The target is the phosphate regulon transcriptional regulatory protein PhoB from Planctomycetota.

Target sequence: MSSPRSIVLLIEEEPVLREITAFRLELLGFEVVEKDNAAKASLWISSKLPNLVAIGHISDVDSIEFINRLSDDQRSNHIPVVYLSANSDLEEVQRAFNAGADEYLVTPYDPVVLEKKVVNLIAAAAEHTPE

Starting minibinder: MKERVRAVAERLRVLVEHDPTARELVEEFLRYVEEAQPSEEDLRRALRRFTRLLERMTAADPEIREALRAAQ

Here is the predicted structure of the unmutated complex.
């Protein structure tokens, strides 16, 4: 019986960045669920849970607001969140961490850094899973 | 299959050297092929996505497309 792959929910409206990021995560052995807006992501989460959320820019909801919703909900507040943003302002970074982001990567992100952060966050979350 | 894919990726590295984003993608794929020890199934899946991405990024450049066909 094979072990299930860890699932990354990737939320990013820009199709090239979304596909490149999914490619990189797939190379690490993750299953990637791609959504291009908050409404589709919310629908998927309503019945499923990922091992990590990676969220970039979307237009239907402020991404940091979406992160805050995940952190406020008992169903999802344990899921690590990586925010991918072109905004390098300290205020935005502080907003994201205050909302519950576990990592903030400025786009265009370094693929090595993304890979390390995602792997480490998923591994850390798995250590707290009861057997 | 791994040796064929590696050889094609090495050729693609040269063909895309002036496109930083495509070059980065090719380097990442080559590292995966060489270092991750993928199963044949995983390698085939990665190759399909890699092919689709590289063709889009290079505007279906005929030289790039021909090189990618050789990996199949």
């Amino acid at each position: 019986m094979s072990s299930p792959r860890s699932i990354v929910l990737l939320i990013e409206e820009e199709p090239v960045l979304r596909e490149i990021t999914a490619f990189r995560l797939e190379l690490l052995g993750f299953e990637v669920v791609e959504k291009d807006n908050a409404a589709k992501a919310s629908l998927w989460i309503s019945s499923k849970l990922p091992n990590l959320v990676a969220i970039g820019h979307i237009s239907d909801v402020d991404s940091i607001e979406f992160i805050n919703r995940l952190s406020d909900d008992q169903r999802s507040n344990h899921i690590p969140v990586v925010y991918l943003s072109a905004n390098s302002d300290l205020e935005e970074v502080q907003r994201a961490f205050n909302a519950g982001a576990d990592e903030y990567l400025v786009t265009p992100y370094d693929p090595v850094v993304l890979e390390k952060k995602v792997v480490n966050l998923i591994a850390a979350a798995a250590e707290h899973t009861p057997e | 299959m791994k040796e064929r894919v590696r050889a094609v990726a090495e050729r693609l590295r040269v063909l895309v050297e002036h496109d930083p984003t495509a070059r980065e993608l090719v380097e990442e794929f080559l590292r995966y092929v060489e270092e991750a020890q993928p199963s044949e199934e995983d390698l085939r899946r990665a190759l399909r996505r890699f092919t689709r991405l590289l063709e889009r990024m290079t505007a279906a450049d005929p030289e790039i497309r021909e090189a990618l066909r050789a990996a199949q």

All structures and outcomes below were computed with a structural model, so they are plausible predictions that have not been checked by measurement.

The first round made the binder changes E28W and L53V. E28, on helix 2, lay against target R24 and formed a salt bridge with it, while L53, on helix 3, nestled against target E19, I20 and F23. The modelled interaction got far weaker, and the starting design remained the template. The variant could not be placed reliably. Losing the charge pair or shortening the leucine could each have been responsible.

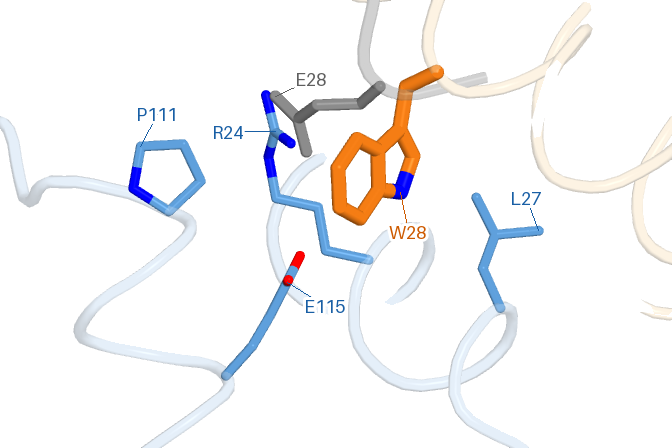
E28W near target R24, L27, P111 and E115, with the old side chain gray, the new one orange and target residues blue. The close-ups each come from a single predicted structure, whose polar contacts are dashed; the description keeps to bonds found in a majority of the models.

Next came R49W and F50Y on helix 3. Both original residues touched target F23, and R49 also formed salt bridges with target E26 and E34. The pair was computed to be highly unfavorable. No dependable binding arrangement emerged. Tryptophan cannot replace arginine's charge, and tyrosine's hydroxyl may have suited the nonpolar contact poorly.

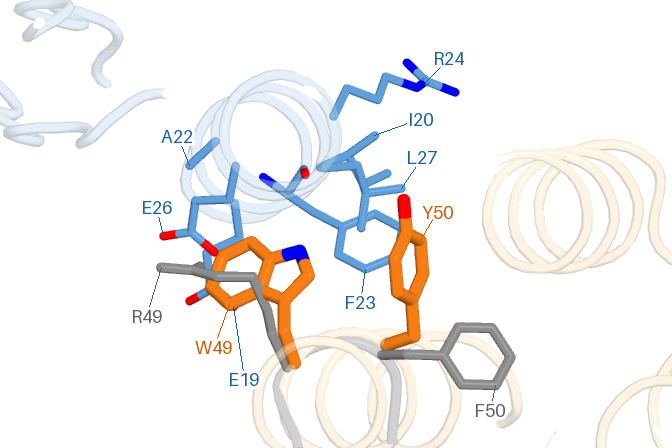
R49W and F50Y laid onto the earlier pose, with target E19, I20, A22, F23, R24, E26 and L27.

A70R replaced a helix 4 alanine that had no lasting contact with PhoB. The predicted interaction was essentially unchanged. The arginine found no partner either, probably because it sat too far away.

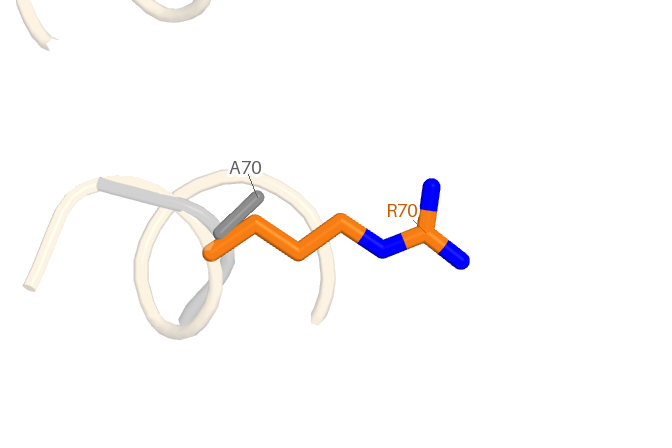
A70R, with the old binder laid onto the new pose and no target residue nearby.

T58I on helix 3 and A67L on helix 4 also altered positions outside the interface. Modelled binding stayed about level, and the template was retained. Neither new side chain engaged the target. Binder L25 gained a contact with target I20 and binder R52 paired with target E19, without a net benefit.

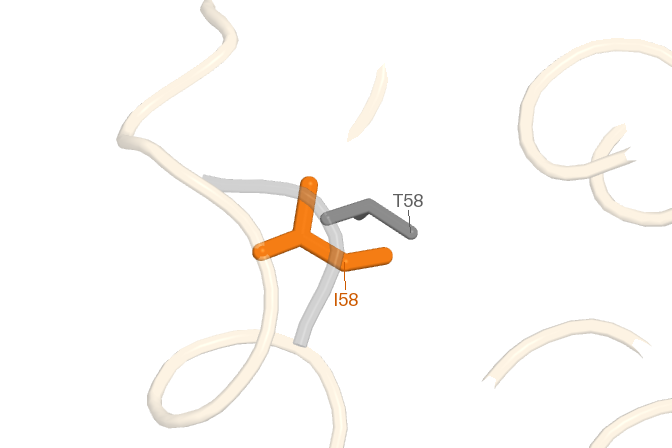
T58I, with no target residue close enough to draw.

The following round combined R49K with M57V on helix 3. R49 lay across target F23 and paired with E26 and E34, whereas M57 only grazed target I20. The computed effect was neutral. Lysine kept the packing and the bridge to E26 but lost the one to E34, and valine still grazed I20. This suggested that the E34 bridge was dispensable while a long, positive side chain remained.

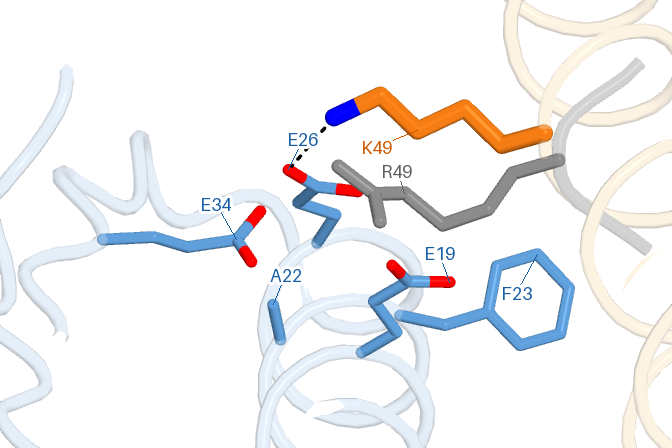
R49K beside target E19, A22, F23, E26 and E34.

E28Y and R49L replaced the binder's charged partners for target R24 and for target E26 and E34, respectively. The modelled interaction got weaker. Tyrosine rested against target F23, R24 and L27 and hydrogen bonded to E115, and leucine still touched target F23 and E26. However, the salt bridges were gone, as was binder F29's contact with F23. The added packing apparently could not make up for those losses.

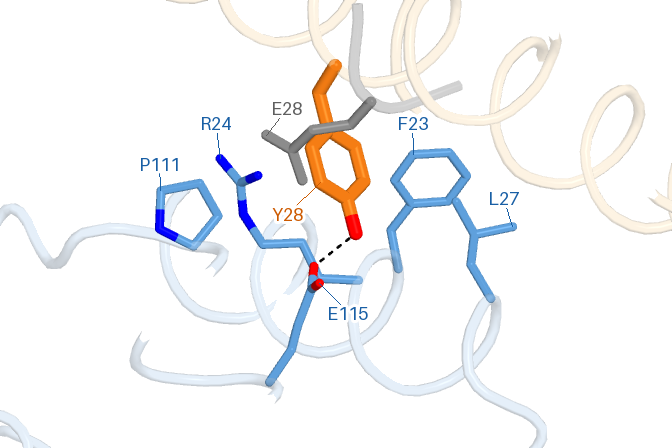
E28Y among target F23, R24, L27, P111 and E115.

E24Q removed the charge from a helix 2 residue that formed a salt bridge with target R24. The change was computed to be favorable, and this variant became the template. Glutamine only brushed target R24 and P111, while binder L25 gained contact with target I20. Since binder E28 already paired with R24, another acid may have been unnecessary, and neutralizing it may have let the helix settle better.

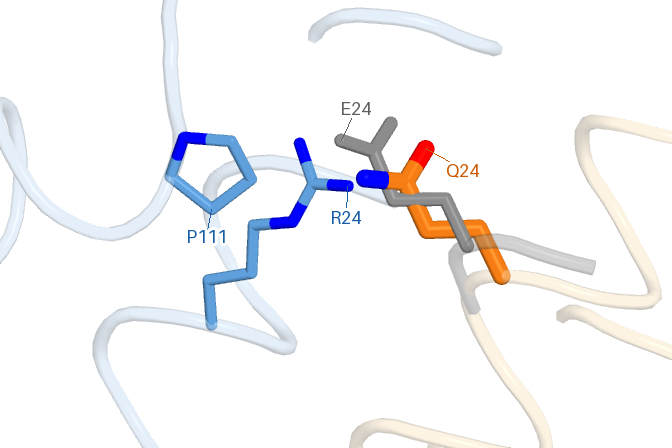
E24Q next to target R24 and P111.

On that template, A46I and R56H were tried together on helix 3. A46 had only skimmed target F23 and L27, and R56 lay against target E19 in a salt bridge. The modelled interaction got stronger, and both changes were carried forward. Isoleucine packed against target E26 and L27, and histidine held E19 through a hydrogen bond. Filling the space beside L27 was a plausible source of the gain, although neither change was tested alone.

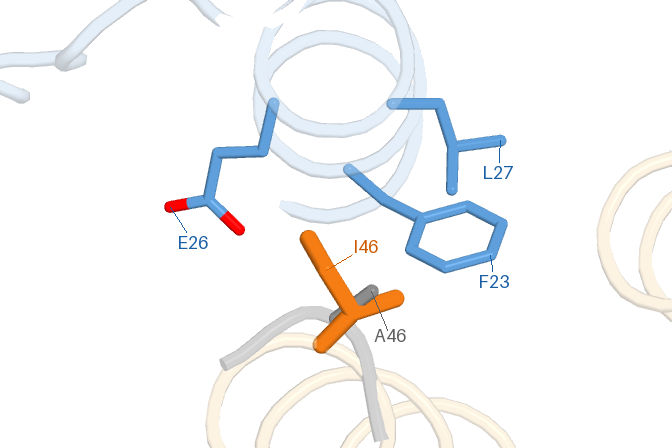
A46I facing target F23, E26 and L27.

V8A on helix 1 and A59G in a loop trimmed residues that made no persistent contact with PhoB. Predicted binding strengthened, so both joined the template. The smaller residues did not engage the target either, and the contacts did not explain the gain.

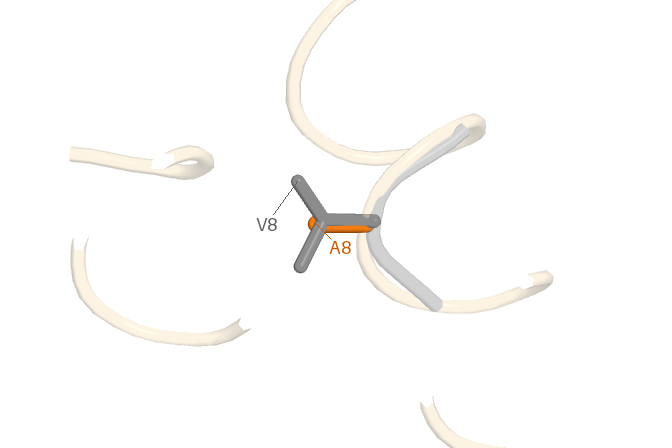
V8A, with no target residue in the vicinity.

E28D shortened the helix 2 acid that both lay along target R24 and paired with its charge. This was computed to be strongly unfavorable. Aspartate kept the salt bridge but lost the packing. Although some contacts formed elsewhere, binder L25, I46 and H56 let go of target I20, L27 and E19, respectively. Glutamate's extra length probably allowed it to reach R24 without disturbing the rest of the interface.

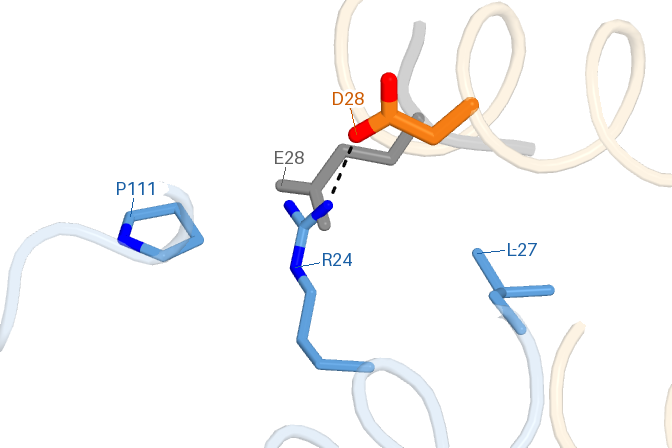
E28D alongside target R24, L27 and P111.

R48A on helix 3 and I64V on helix 4 involved residues with no stable hold on the target. The modelled interaction hardly moved, and neither change was kept. Both positions stayed out of contact, and binder I46 lost its packing against target L27 at no evident cost.

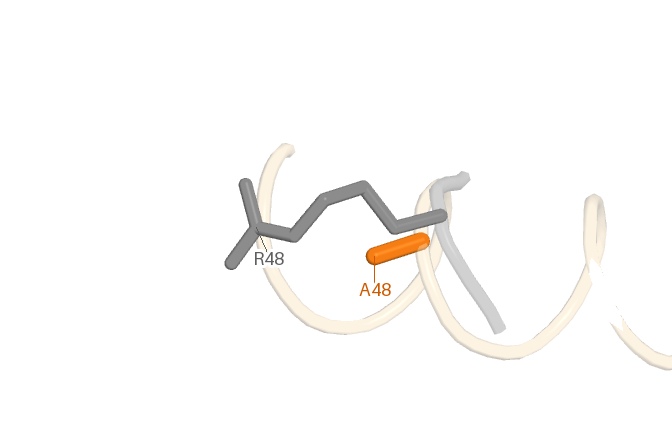
R48A, with no target residue within drawing range.

L53F put an aromatic ring in place of the helix 3 leucine that sat against target E19, I20 and F23. Predicted binding became much weaker. Phenylalanine touched the same residues, but binder L25, F29 and I46 lost their respective contacts with target I20, F23 and L27. New salt bridges from binder R31 to target E115 and binder R45 to target E26 did not compensate. The ring was probably too bulky for its neighbors to stay seated.

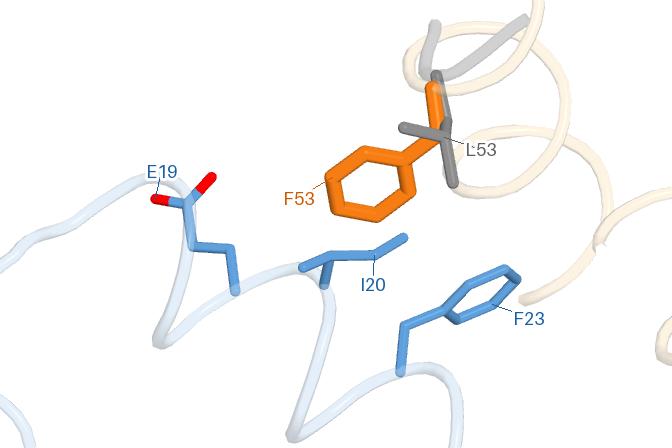
L53F with target E19, I20 and F23, the old binder laid onto the new pose.

V33I slightly enlarged a helix 2 residue that had no regular contact with PhoB. It made no appreciable difference to computed binding. The isoleucine likewise stayed clear of the target.

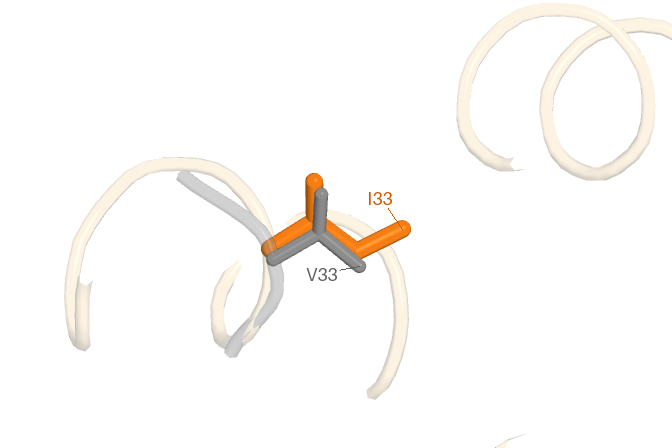
V33I, with no target residue near enough to show.

Another round paired R52P with L53K on helix 3. R52 had only a glancing contact with target E19, while L53 covered target E19, I20 and F23. The modelled interaction got far weaker. The binder shifted, with K53 still touching F23 but now pairing with target E26 and E34, and binder R49 losing its hold on F23 and E34. Proline may have distorted the helix, and lysine may have abandoned a largely nonpolar site in favor of the acids.

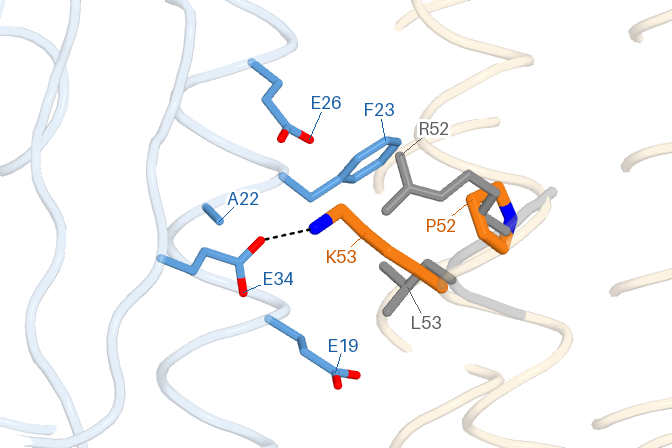
L53K and R52P with target E19, A22, F23, E26 and E34, the old binder laid onto the new pose.

Q37E in a loop and E63F on helix 4 changed residues lying away from the target. Together they were computed to be unfavorable. Neither made a new contact, but binder H56 lost its hydrogen bond to target E19, while binder I46 and R49 picked up target F23 and A22, respectively. The effect was presumably indirect, and its cause was unclear.

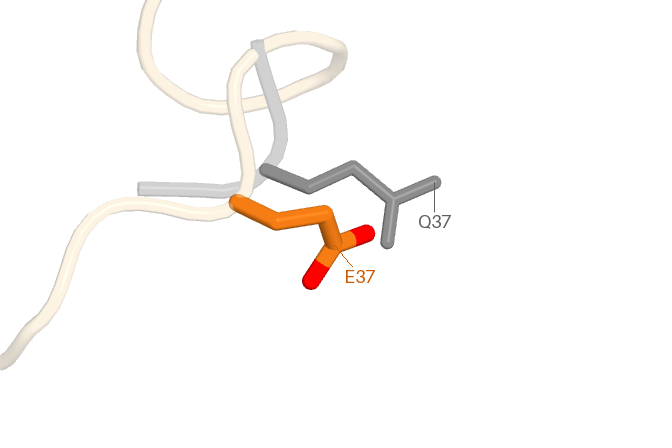
Q37E, with no target residue close by.

M57L exchanged a helix 3 methionine that, in this template, just reached target V16. Predicted binding remained about the same. Leucine touched V16 just as lightly, which fitted a tolerant position on the rim of the interface.

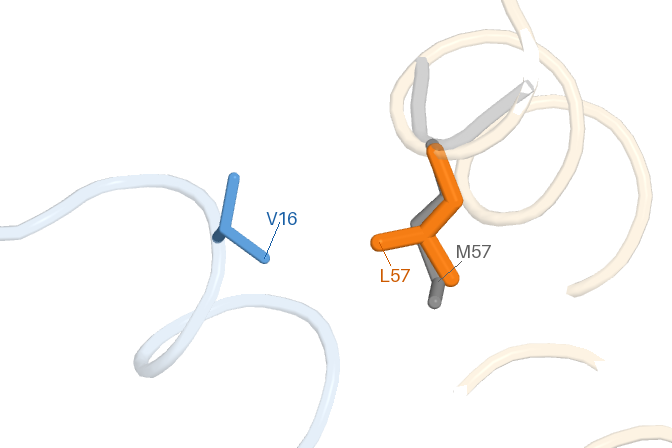
M57L near target V16.

R11E on helix 1 was combined with T21L on helix 2. R11 had no consistent partner on PhoB, and T21 lightly touched target I20. The computed result was neutral, leaving the template as it was. Leucine made fuller contact with I20, but binder H56 lost its hydrogen bond to target E19, so the gain and loss may have offset each other.

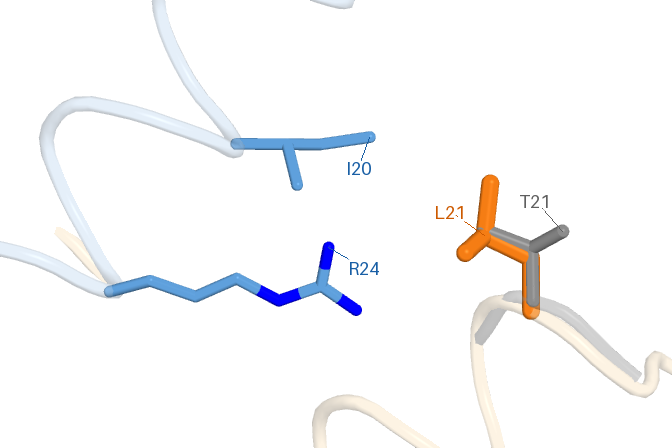
T21L beside target I20 and R24.

The best design overall carried V8A, E24Q, A46I, R56H and A59G, and its modelled interaction was far stronger than that of the starting design.

Final sequence: MKERVRAAAERLRVLVEHDPTARQLVEEFLRYVEEAQPSEEDLRRILRRFTRLLEHMTGADPEIREALRAAQ

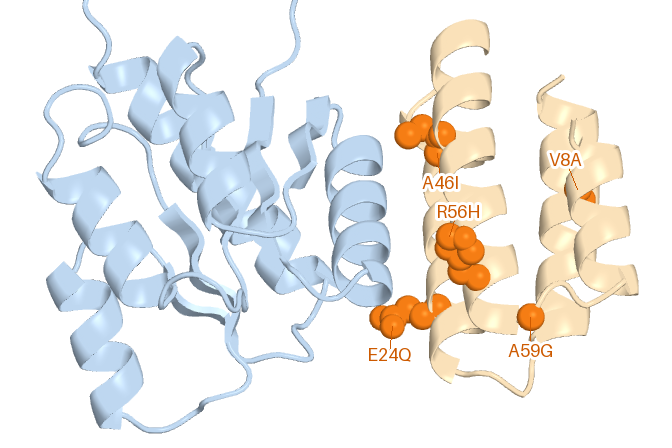
The final complex, with the target pale blue, the binder pale orange and side chains that differ from the start as orange spheres.

The predictions favored a binder whose helices 2 and 3 covered target I20, F23 and L27 with hydrophobic side chains. Binder L25, F29, F50 and L53 gathered around F23, while Y32 and I46 covered L27. Leucine suited position 53 best of the residues tried, though only phenylalanine was tested there in isolation.

Around that patch, the model favored polar partners of the right reach: glutamate at binder position 28 for target R24, neutral glutamine at 24, and arginine or lysine at 49 for target E26. Binder D42 paired with target R5, and binder H56, which arrived together with I46, hydrogen bonded to target E19. The predictions argued against shortening the acid at 28 or adding bulk at 53. They also disfavored combinations that traded the charges at 28 and 49 for hydrophobic or aromatic groups, or that put proline and lysine at 52 and 53.